# A nanobody against a streptococcal cell wall surface anchor family protein

The nanobody covers a patch of strands and neighboring loops on a cell wall surface anchor family protein from Streptococcus. The patch mixes hydrophobic side chains with exposed backbone and several charges. All structures and outcomes here come from structure prediction, and no binding has been measured.

Target sequence: MRHFRPTLVSVNYSNGNYRFDNLAKYNADGSEISYTVEEFDVPFGYEVSYDQSHLNITNTYKPSVISVEGIKIWNYGDDQDGKRPTSITVNLLADGQKVAEKTVTAADNWKYRFTNLKEFKDELGADGQPVAINYTVTENSVVDYTAEVKGYDIVNTYTPKTVEISGLKTWHDGDN

Starting nanobody: EVQLVESGGGLVQAGGSLRLSCVASGITIGDNFVAWYRQPPGNERDWVATIDGDETYYADSVKGRFTVSRDNAKNTLYLQMNSLEPEDTATYYCWDFWYDIWGQGTLVTVSS

Backbone model:
């Protein structure tokens, strides 16, 4: 924890007050000194702002955001008139927790995008650095296809069906 | 200081409707990524619906029956639940992904 400098604690969200004592009122030339304040240790994920006096401080939570986007790829020849499903379901997970899903179709050009995703956890890591939220995607299973996720791209490969055939082979060896 | 409070749960017969509310205080939900989850008795918490800006997403099990919306003037997230089934019985929680805060939940019981 790095709090070794005198700093202002925020007042706008909680009724916090700050005070600086024994400040000089006048410059050497007799003019009044104009004081302003700056918050030194703005909490991670917050944006500091000030009123017109530059003496009242507001901390606003404004986390960094990112997008996750990808494309659906079909790996097996051309679709033979509706053998592919008309849509797929893409699930979005944040650190393993499902947080959204999206239906993706040919009308979407098999593309998807999730926006306004928080980039970092609120708590800093043990080294004092931001810890990224780990976003992953999954696809609900599609009959006759095997799915592979490459980053945020989803590749379905047709899984060949097999059949069993059997028959009888007879040898007829005459002893003659 | 910062909290989400769910309400609107209760006992309802199958086929009925309920509207859940999630009122935020100490934060502004605005265009945040906010969601509803539910925890059926004796089961894990499941994702139900998400609203992210103007986009909405739904779990397959509720698609067409549930509608998530928000009223930013009231700082409130809603879940309209229609055509309720006994399988919808659960404690429903709202979650603001940006602030990573959960409400305490509201119980919905759907009787056959």
């Amino acid at each position: 924890m790095r709090h070794f400098r005198p700093t202002l604690v925020s007042v706008n969200y909680s009724n916090g007050n700050y005070r600086f004592d024994n400040l000089a009122k006048y410059n050497a030339d007799g003019s009044e000194i104009s004081y302003t304040v700056e918050e030194f240790d703005v909490p991670f994920g917050y944006e500091v702002s000030y009123d017109q006096s530059h003496l009242n401080i507001t901390n606003t939570y404004k986390p960094s955001v990112i997008s996750v986007e990808g494309i659906k790829i079909w790996n097996y020849g051309d679709d033979q008139d509706g053998k592919r499903p008309t849509s797929i379901t893409v699930n979005l997970l944040a650190d393993g927790q499902k947080v959204a899903e999206k239906t993706v179709t040919a009308a979407d050009n098999w593309k998807y995008r999730f926006t306004n995703l928080k980039e970092f956890k609120d708590e800093l890591g043990a080294d004092g650095q931001p810890v990224a939220i780990n976003y992953t995607v999954t696809e609900n299973s599609v009959v006759d296809y095997t799915a592979e996720v490459k980053g945020y791209d989803i590749v379905n490969t047709y899984t060949p069906k097999t059949v069993e055939i059997s028959g009888l082979k007879t040898w007829h060896d005459g002893d003659n | 200081e910062v909290q989400l409070v769910e309400s609107g749960g209760g006992l309802v017969q199958a086929g009925g409707s309920l509207r859940l509310s999630c009122v935020a205080s100490g934060i502004t939900i605005g265009d945040n990524f906010v969601a509803w989850y539910r925890q059926p008795p004796g089961n894990e918490r499941d994702w139900v619906a998400t609203i992210d800006g103007d986009e909405t997403y739904y779990a397959d099990s509720v698609k067409g029956r549930f509608t998530v919306s928000r009223d930013n003037a009231k700082n409130t997230l809603y879940l309209q639940m229609n055509s309720l089934e006994p399988e919808d019985t659960a404690t429903y929680y709202c979650w603001d992904f940006w602030y990573d805060i959960w409400g305490q939940g509201t119980l919905v019981t759907v009787s056959s």

Numbering is sequential along each chain, with no antibody scheme applied. In the starting model, the binder's framework and CDR2 lie along the target's Gln97 to Lys102, while CDR3 reaches Tyr61 and the nearby loops. Each round mutates the working design, the best so far, and is judged against it.

## Round 1: Gly53Asp

The binder's Gly53, in CDR2, has no steady contact with the target. With Gly53Asp, the working design is predicted to remain by far the better binder. The variant has no reliable pose. Aspartate may restrict the loop or add an awkward charge in these surroundings, but the contacts do not show why.

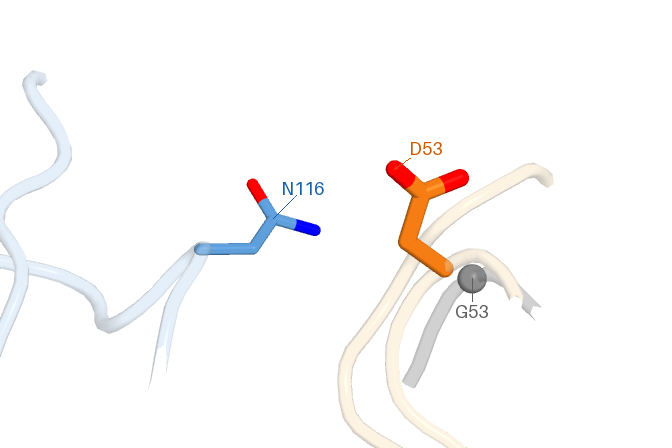
Gly53Asp near Asn116, with the old side chain in gray, the new one in orange and target residues in blue. Dashes in these pictures mark polar contacts in a single prediction; only those that persist from model to model count as bonds in the text.

## Round 2: Phe33Thr

Phe33, in CDR1, rests against the target's Val99 and Leu117. Carrying Phe33Thr, the binder is severely impaired in predicted binding. It finds no dependable placement, probably because threonine is too short and polar to cover this hydrophobic spot.

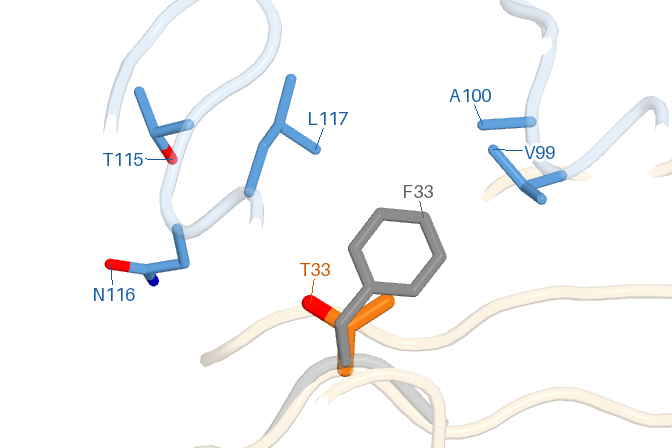
Phe33Thr laid onto the earlier design's pose, with the target's Val99, Asn116 and Leu117.

## Round 3: Asp100Ala

Asp100, in CDR3, only grazes the target's Lys118. Asp100Ala makes the modelled interaction much weaker, and the pose becomes uncertain. So light a contact does not explain the loss, though the carboxylate might shape CDR3 or offset the lysine's charge.

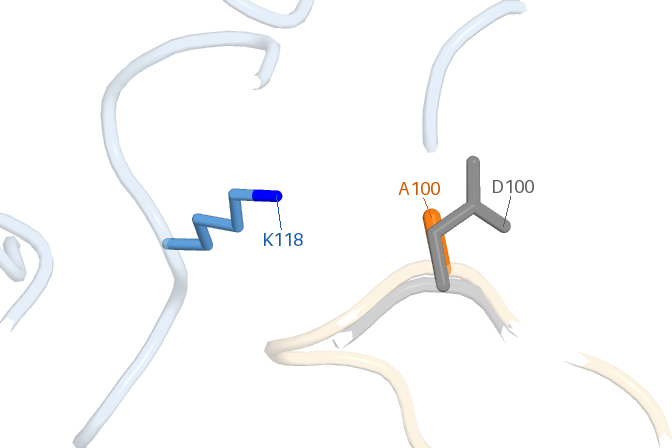
Asp100Ala beside the target's Lys118.

## Round 4: Asp52Asn

Asp52, in CDR2, hydrogen bonds to the target's Asn116. The predicted consequence of Asp52Asn for complex formation is a gain. Asparagine keeps that bond and adds one to the backbone of the target's Thr115. Its amide can donate hydrogen bonds as well as accept them, which probably suits this loop better than a carboxylate. Asn52 joins the working design.

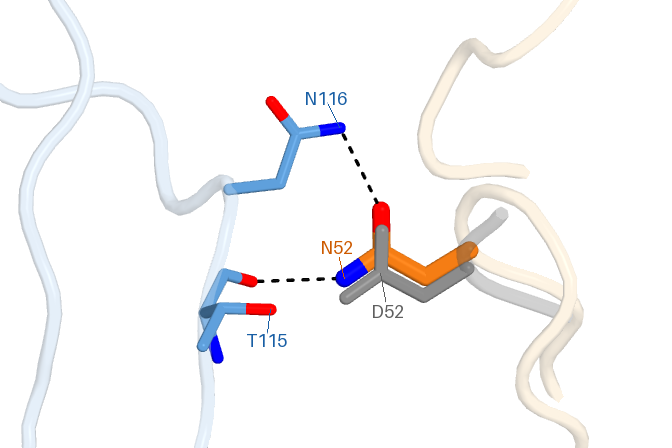
Asp52Asn with the target's Thr115 and Asn116.

## Round 5: Asp31Asn

Asp31, in CDR1, hydrogen bonds through its backbone to the target's Asn116. Asp31Asn is expected to roughly match the working design as a binder. Asparagine only brushes Asn116, suggesting that neither the bond nor the charge matters much. Asp31 stays.

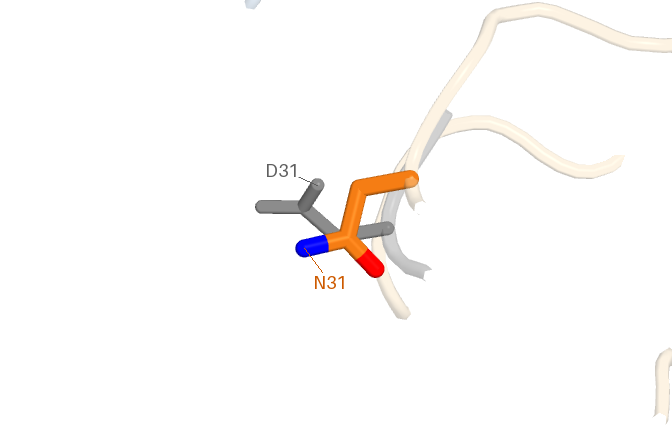
Asp31Asn, with no target residue close enough to be drawn.

## Round 6: Thr50Val

Thr50, in CDR2, hydrogen bonds to the backbone of the target's Val99. With Thr50Val, computed binding falls sharply, and no trustworthy pose emerges. Valine has nearly the same shape but no hydroxyl, so the likely cost is a target backbone group left without its partner.

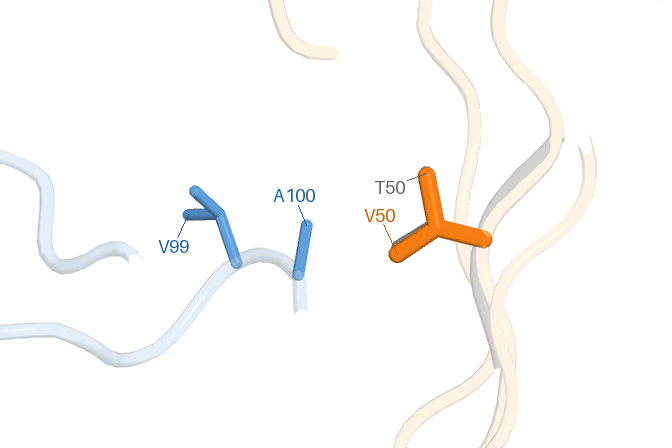
Thr50Val laid onto the earlier design's pose, with the target's Val99 and Ala100.

## Round 7: Trp95Tyr

Trp95, at the base of CDR3, lies against the target's Val99. Relative to the working design, Trp95Tyr weakens the predicted interaction. Tyrosine merely skims the target's Gln97, and the binder's Phe97 takes up contact with Val99. The broader indole seems to cover the valine better than this arrangement does.

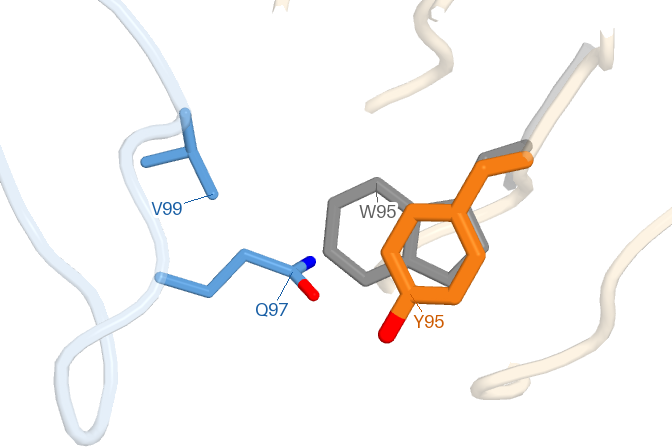
Trp95Tyr with the target's Gln97 and Val99.

## Round 8: Trp98Leu

Trp98, in CDR3, contacts the target's Pro63, Val65 and Asn116, and its backbone hydrogen bonds to Tyr61 and Lys118. Trp98Leu brings a large predicted loss in complex formation. Leucine retains only Pro63, and the binder's Asn52 also loses its bond to Asn116. The large ring probably spans these loops and steadies the surrounding hydrogen bonds.

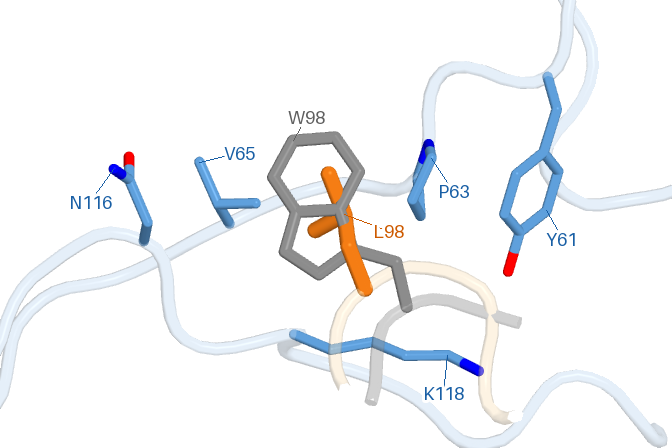
Trp98Leu among the target's Tyr61, Pro63, Val65, Asn116 and Lys118.

## Round 9: Phe97Trp

Phe97, in CDR3, sits against the target's Ala94, Ile133 and Tyr135. The working design is predicted to far outperform the Phe97Trp variant. Tryptophan keeps Ala94 and Tyr135 but trades Ile133 for Leu117. Elsewhere, the binder's Glu55 forms a salt bridge with the target's Lys102, and its Tyr57 meets the target's Glu101. The ring may be too bulky for this recess, shifting the binder in a way the new contacts cannot repay.

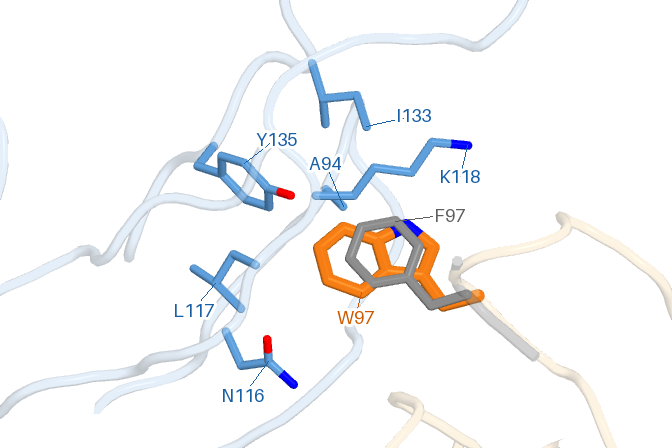
Phe97Trp with the target's Ala94, Leu117, Ile133 and Tyr135.

## Round 10: Asp31Thr

This mutation returns to Asp31 and its backbone bond to the target's Asn116. Carrying Asp31Thr, the binder is essentially unchanged in predicted binding. Threonine is only marginally in contact with Asn116. The binder's Trp98 gains packing against the target's Tyr61, while its Tyr37 loses packing against Gln97. Position 31 appears peripheral, and aspartate is kept.

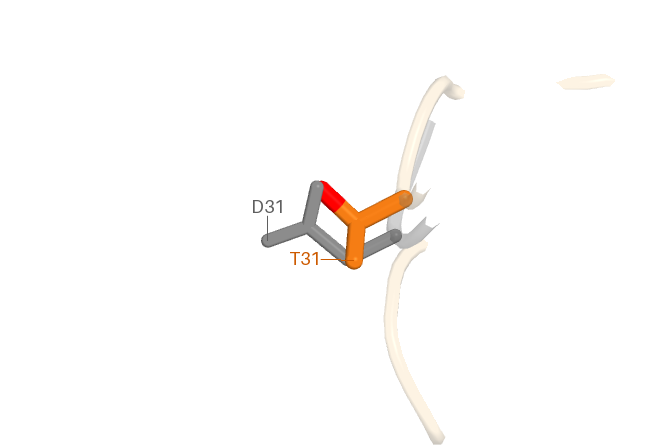
Asp31Thr, with no target residue near enough to show.

## Round 11: Glu55Leu

Glu55, in CDR2, lies at the edge of contact with the target's Lys102 and Thr115. Glu55Leu leaves the computed interaction far weaker, with no settled pose. The faint contacts explain little, but attraction to the lysine could matter even without a steady salt bridge.

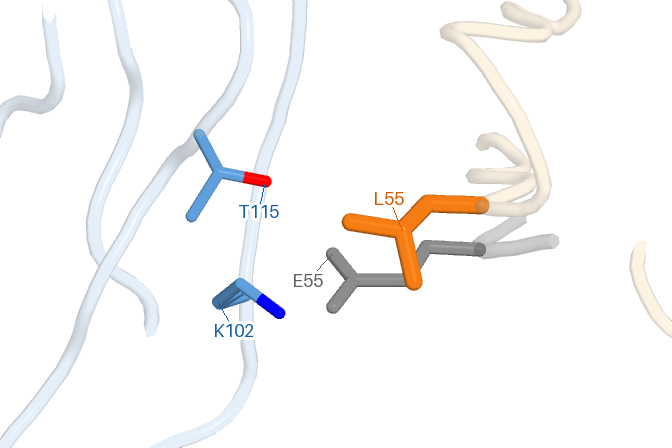
Glu55Leu near the target's Lys102 and Thr115.

## Round 12: Phe33Asn

Asparagine replaces the CDR1 ring that covers the target's Val99 and Leu117. The modelled result for complex formation is a heavy loss. As with threonine, the binder cannot be placed reliably, supporting the idea that a small polar side chain is a poor fit here.

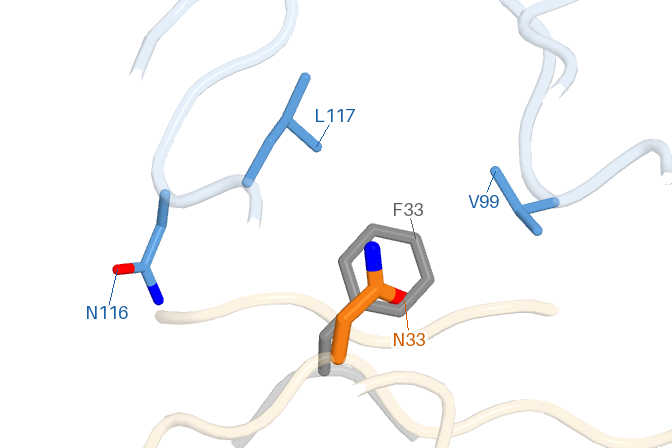
Phe33Asn with the target's Val99, Asn116 and Leu117.

## Round 13: Glu55Tyr

Tyrosine replaces the CDR2 glutamate that lightly touches the target's Lys102 and Thr115. The working design is expected to be much the better binder, and the variant's pose is unresolved. Both leucine and tyrosine remove the charge and add hydrophobic bulk, and either effect could be responsible.

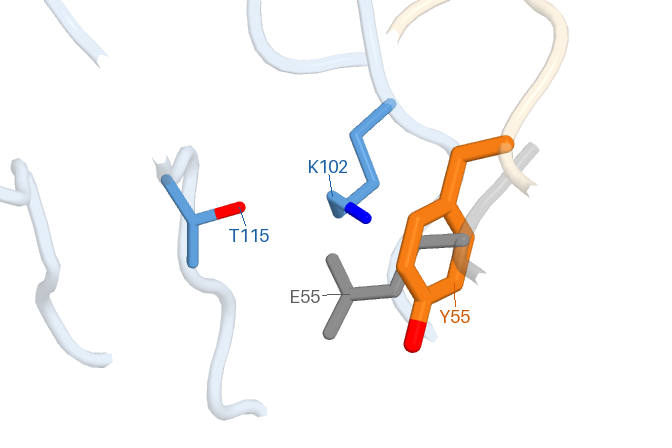
Glu55Tyr near the target's Lys102 and Thr115.

## Round 14: Phe97Trp and Trp98Phe

These mutations swap neighboring CDR3 rings. Phe97 faces the target's Ala94, Ile133 and Tyr135, while Trp98 engages Tyr61, Pro63, Val65, Asn116 and Lys118. Carrying both, the binder is greatly impaired in predicted binding and has no credible pose. Phe97Trp is already costly alone, so the effect of Trp98Phe cannot be separated.

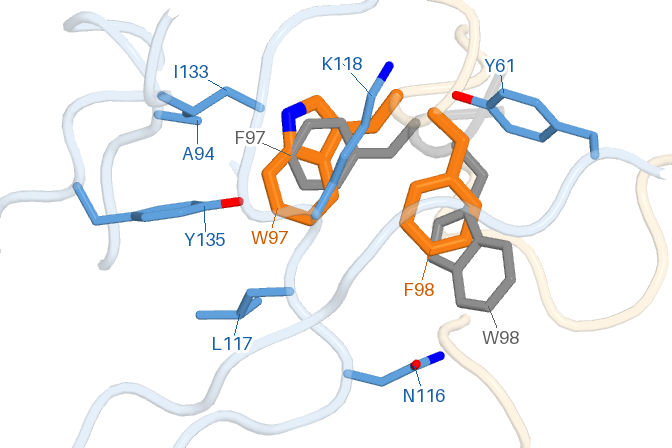
Phe97Trp and Trp98Phe with the target's Tyr61, Asn116, Lys118, Ile133 and Tyr135.

## Round 15: Phe33Leu

Leucine replaces Phe33, which lies over the target's Val99 and Leu117. Phe33Leu strengthens the predicted interaction. Leucine keeps Val99 and gives up Leu117, and the binder's Trp98 now packs against the target's Tyr61. Taken with threonine and asparagine, this suggests that the site needs a sizeable hydrophobic group but no ring. The slimmer side chain may let CDR3 settle more closely. Leu33 is carried forward alongside Asn52.

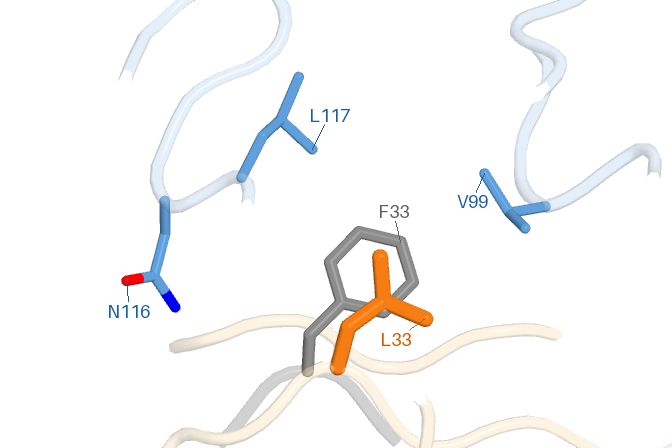
Phe33Leu with the target's Val99, Asn116 and Leu117.

## Round 16: Gly53Asp and Phe97Leu

In the working design, Gly53 just reaches the target's Asn116, and Phe97 rests on Ala94, Ile133 and Tyr135. Together, the mutations give a predicted gain in complex formation. Asp53 lies against Asn116, while Leu97 makes only light contact with the phenylalanine's former partners and Lys118.

Neither mutation can take the credit alone. Gly53Asp fared very poorly in round 1, so its effect seems to depend on context, which now includes Leu33, Leu97 and the removal of the adjacent charge at position 52. Both mutations enter the working design.

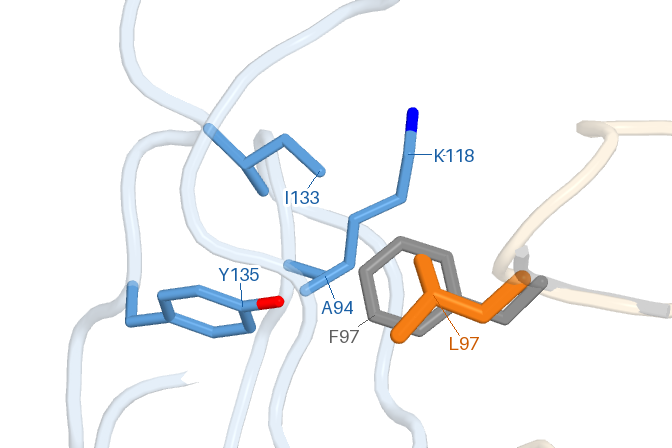
Phe97Leu with the target's Ala94, Lys118, Ile133 and Tyr135.

## Round 17: Tyr58Phe and Tyr99Leu

Tyr58, in CDR2, grazes the target's Glu101, and Tyr99, in CDR3, lies against the target's Tyr61. The working design is predicted to outperform this double mutant by a wide margin.

Phe58 still grazes Glu101, but Leu99 leaves Tyr61 for Asp122, an unpromising partner for a hydrophobic group. The binder's Asp31 and Asn52 lose their hydrogen bonds to Asn116, and Tyr37 loses its bond to Gln97. Asp53 gains a bond to Asn116, and Thr50 and Leu97 gain packing against Val99 and Ala94, respectively. Losing the aromatic pairing may unsettle the interface, though neither mutation is tested alone.

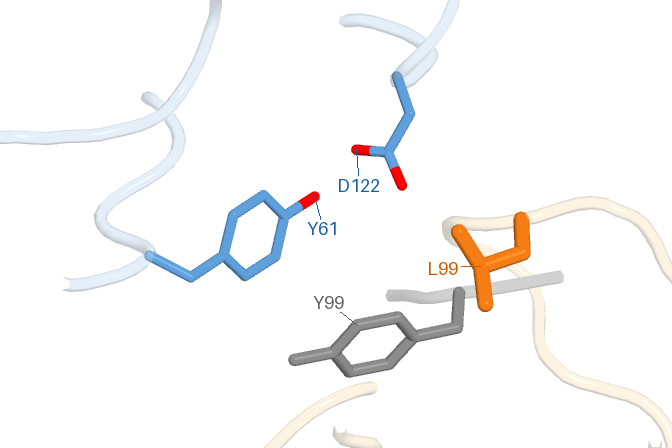
Tyr99Leu with the target's Tyr61 and Asp122.

## The resulting design

The best design overall comes from round 16 and carries Phe33Leu, Asp52Asn, Gly53Asp and Phe97Leu. It is predicted to bind far better than the starting nanobody, and its interface is modelled with confidence.

Final sequence: EVQLVESGGGLVQAGGSLRLSCVASGITIGDNLVAWYRQPPGNERDWVATINDDETYYADSVKGRFTVSRDNAKNTLYLQMNSLEPEDTATYYCWDLWYDIWGQGTLVTVSS

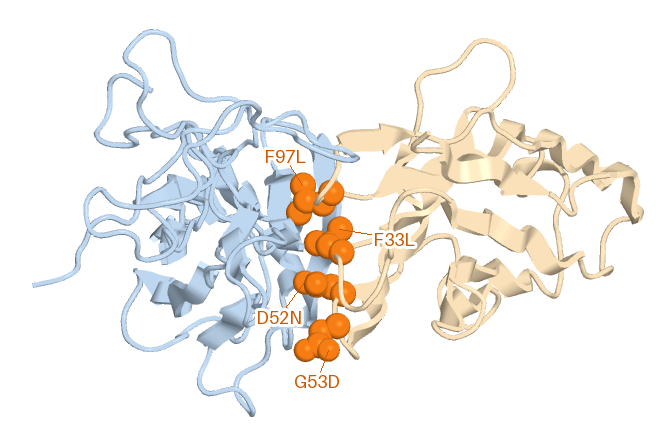
The final complex, with the target in pale blue, the binder in pale orange and the side chains that differ from the start as orange spheres.

## What this target wants

The predictions favor a binder that both covers the target's Val99 and satisfies its backbone. That means leucine at binder position 33, tryptophan at 95 and the hydroxyl of Thr50. The binder's Tyr37, Trp47 and Tyr57 line the same strand, and Lys63 pairs with the target's Glu101, although none of these is tested by mutation.

At the target's Thr115 and Asn116, the models prefer the neutral amide of Asn52. The binder's Trp98 carries the contact with the Pro63 and Val65 loop, and Tyr99 against the target's Tyr61 is probably worth keeping. Asp53 and Leu97 are supported only as a pair, in the presence of Leu33 and Asn52. Position 31 tolerates the small polar residues tried.

The predictions argue against small polar side chains at binder position 33, valine at 50, tyrosine at 95, tryptophan at 97 and leucine at 98. They also favor keeping the acidic Glu55 and Asp100 near the target's lysines, since replacing either is costly in the models despite their faint contacts.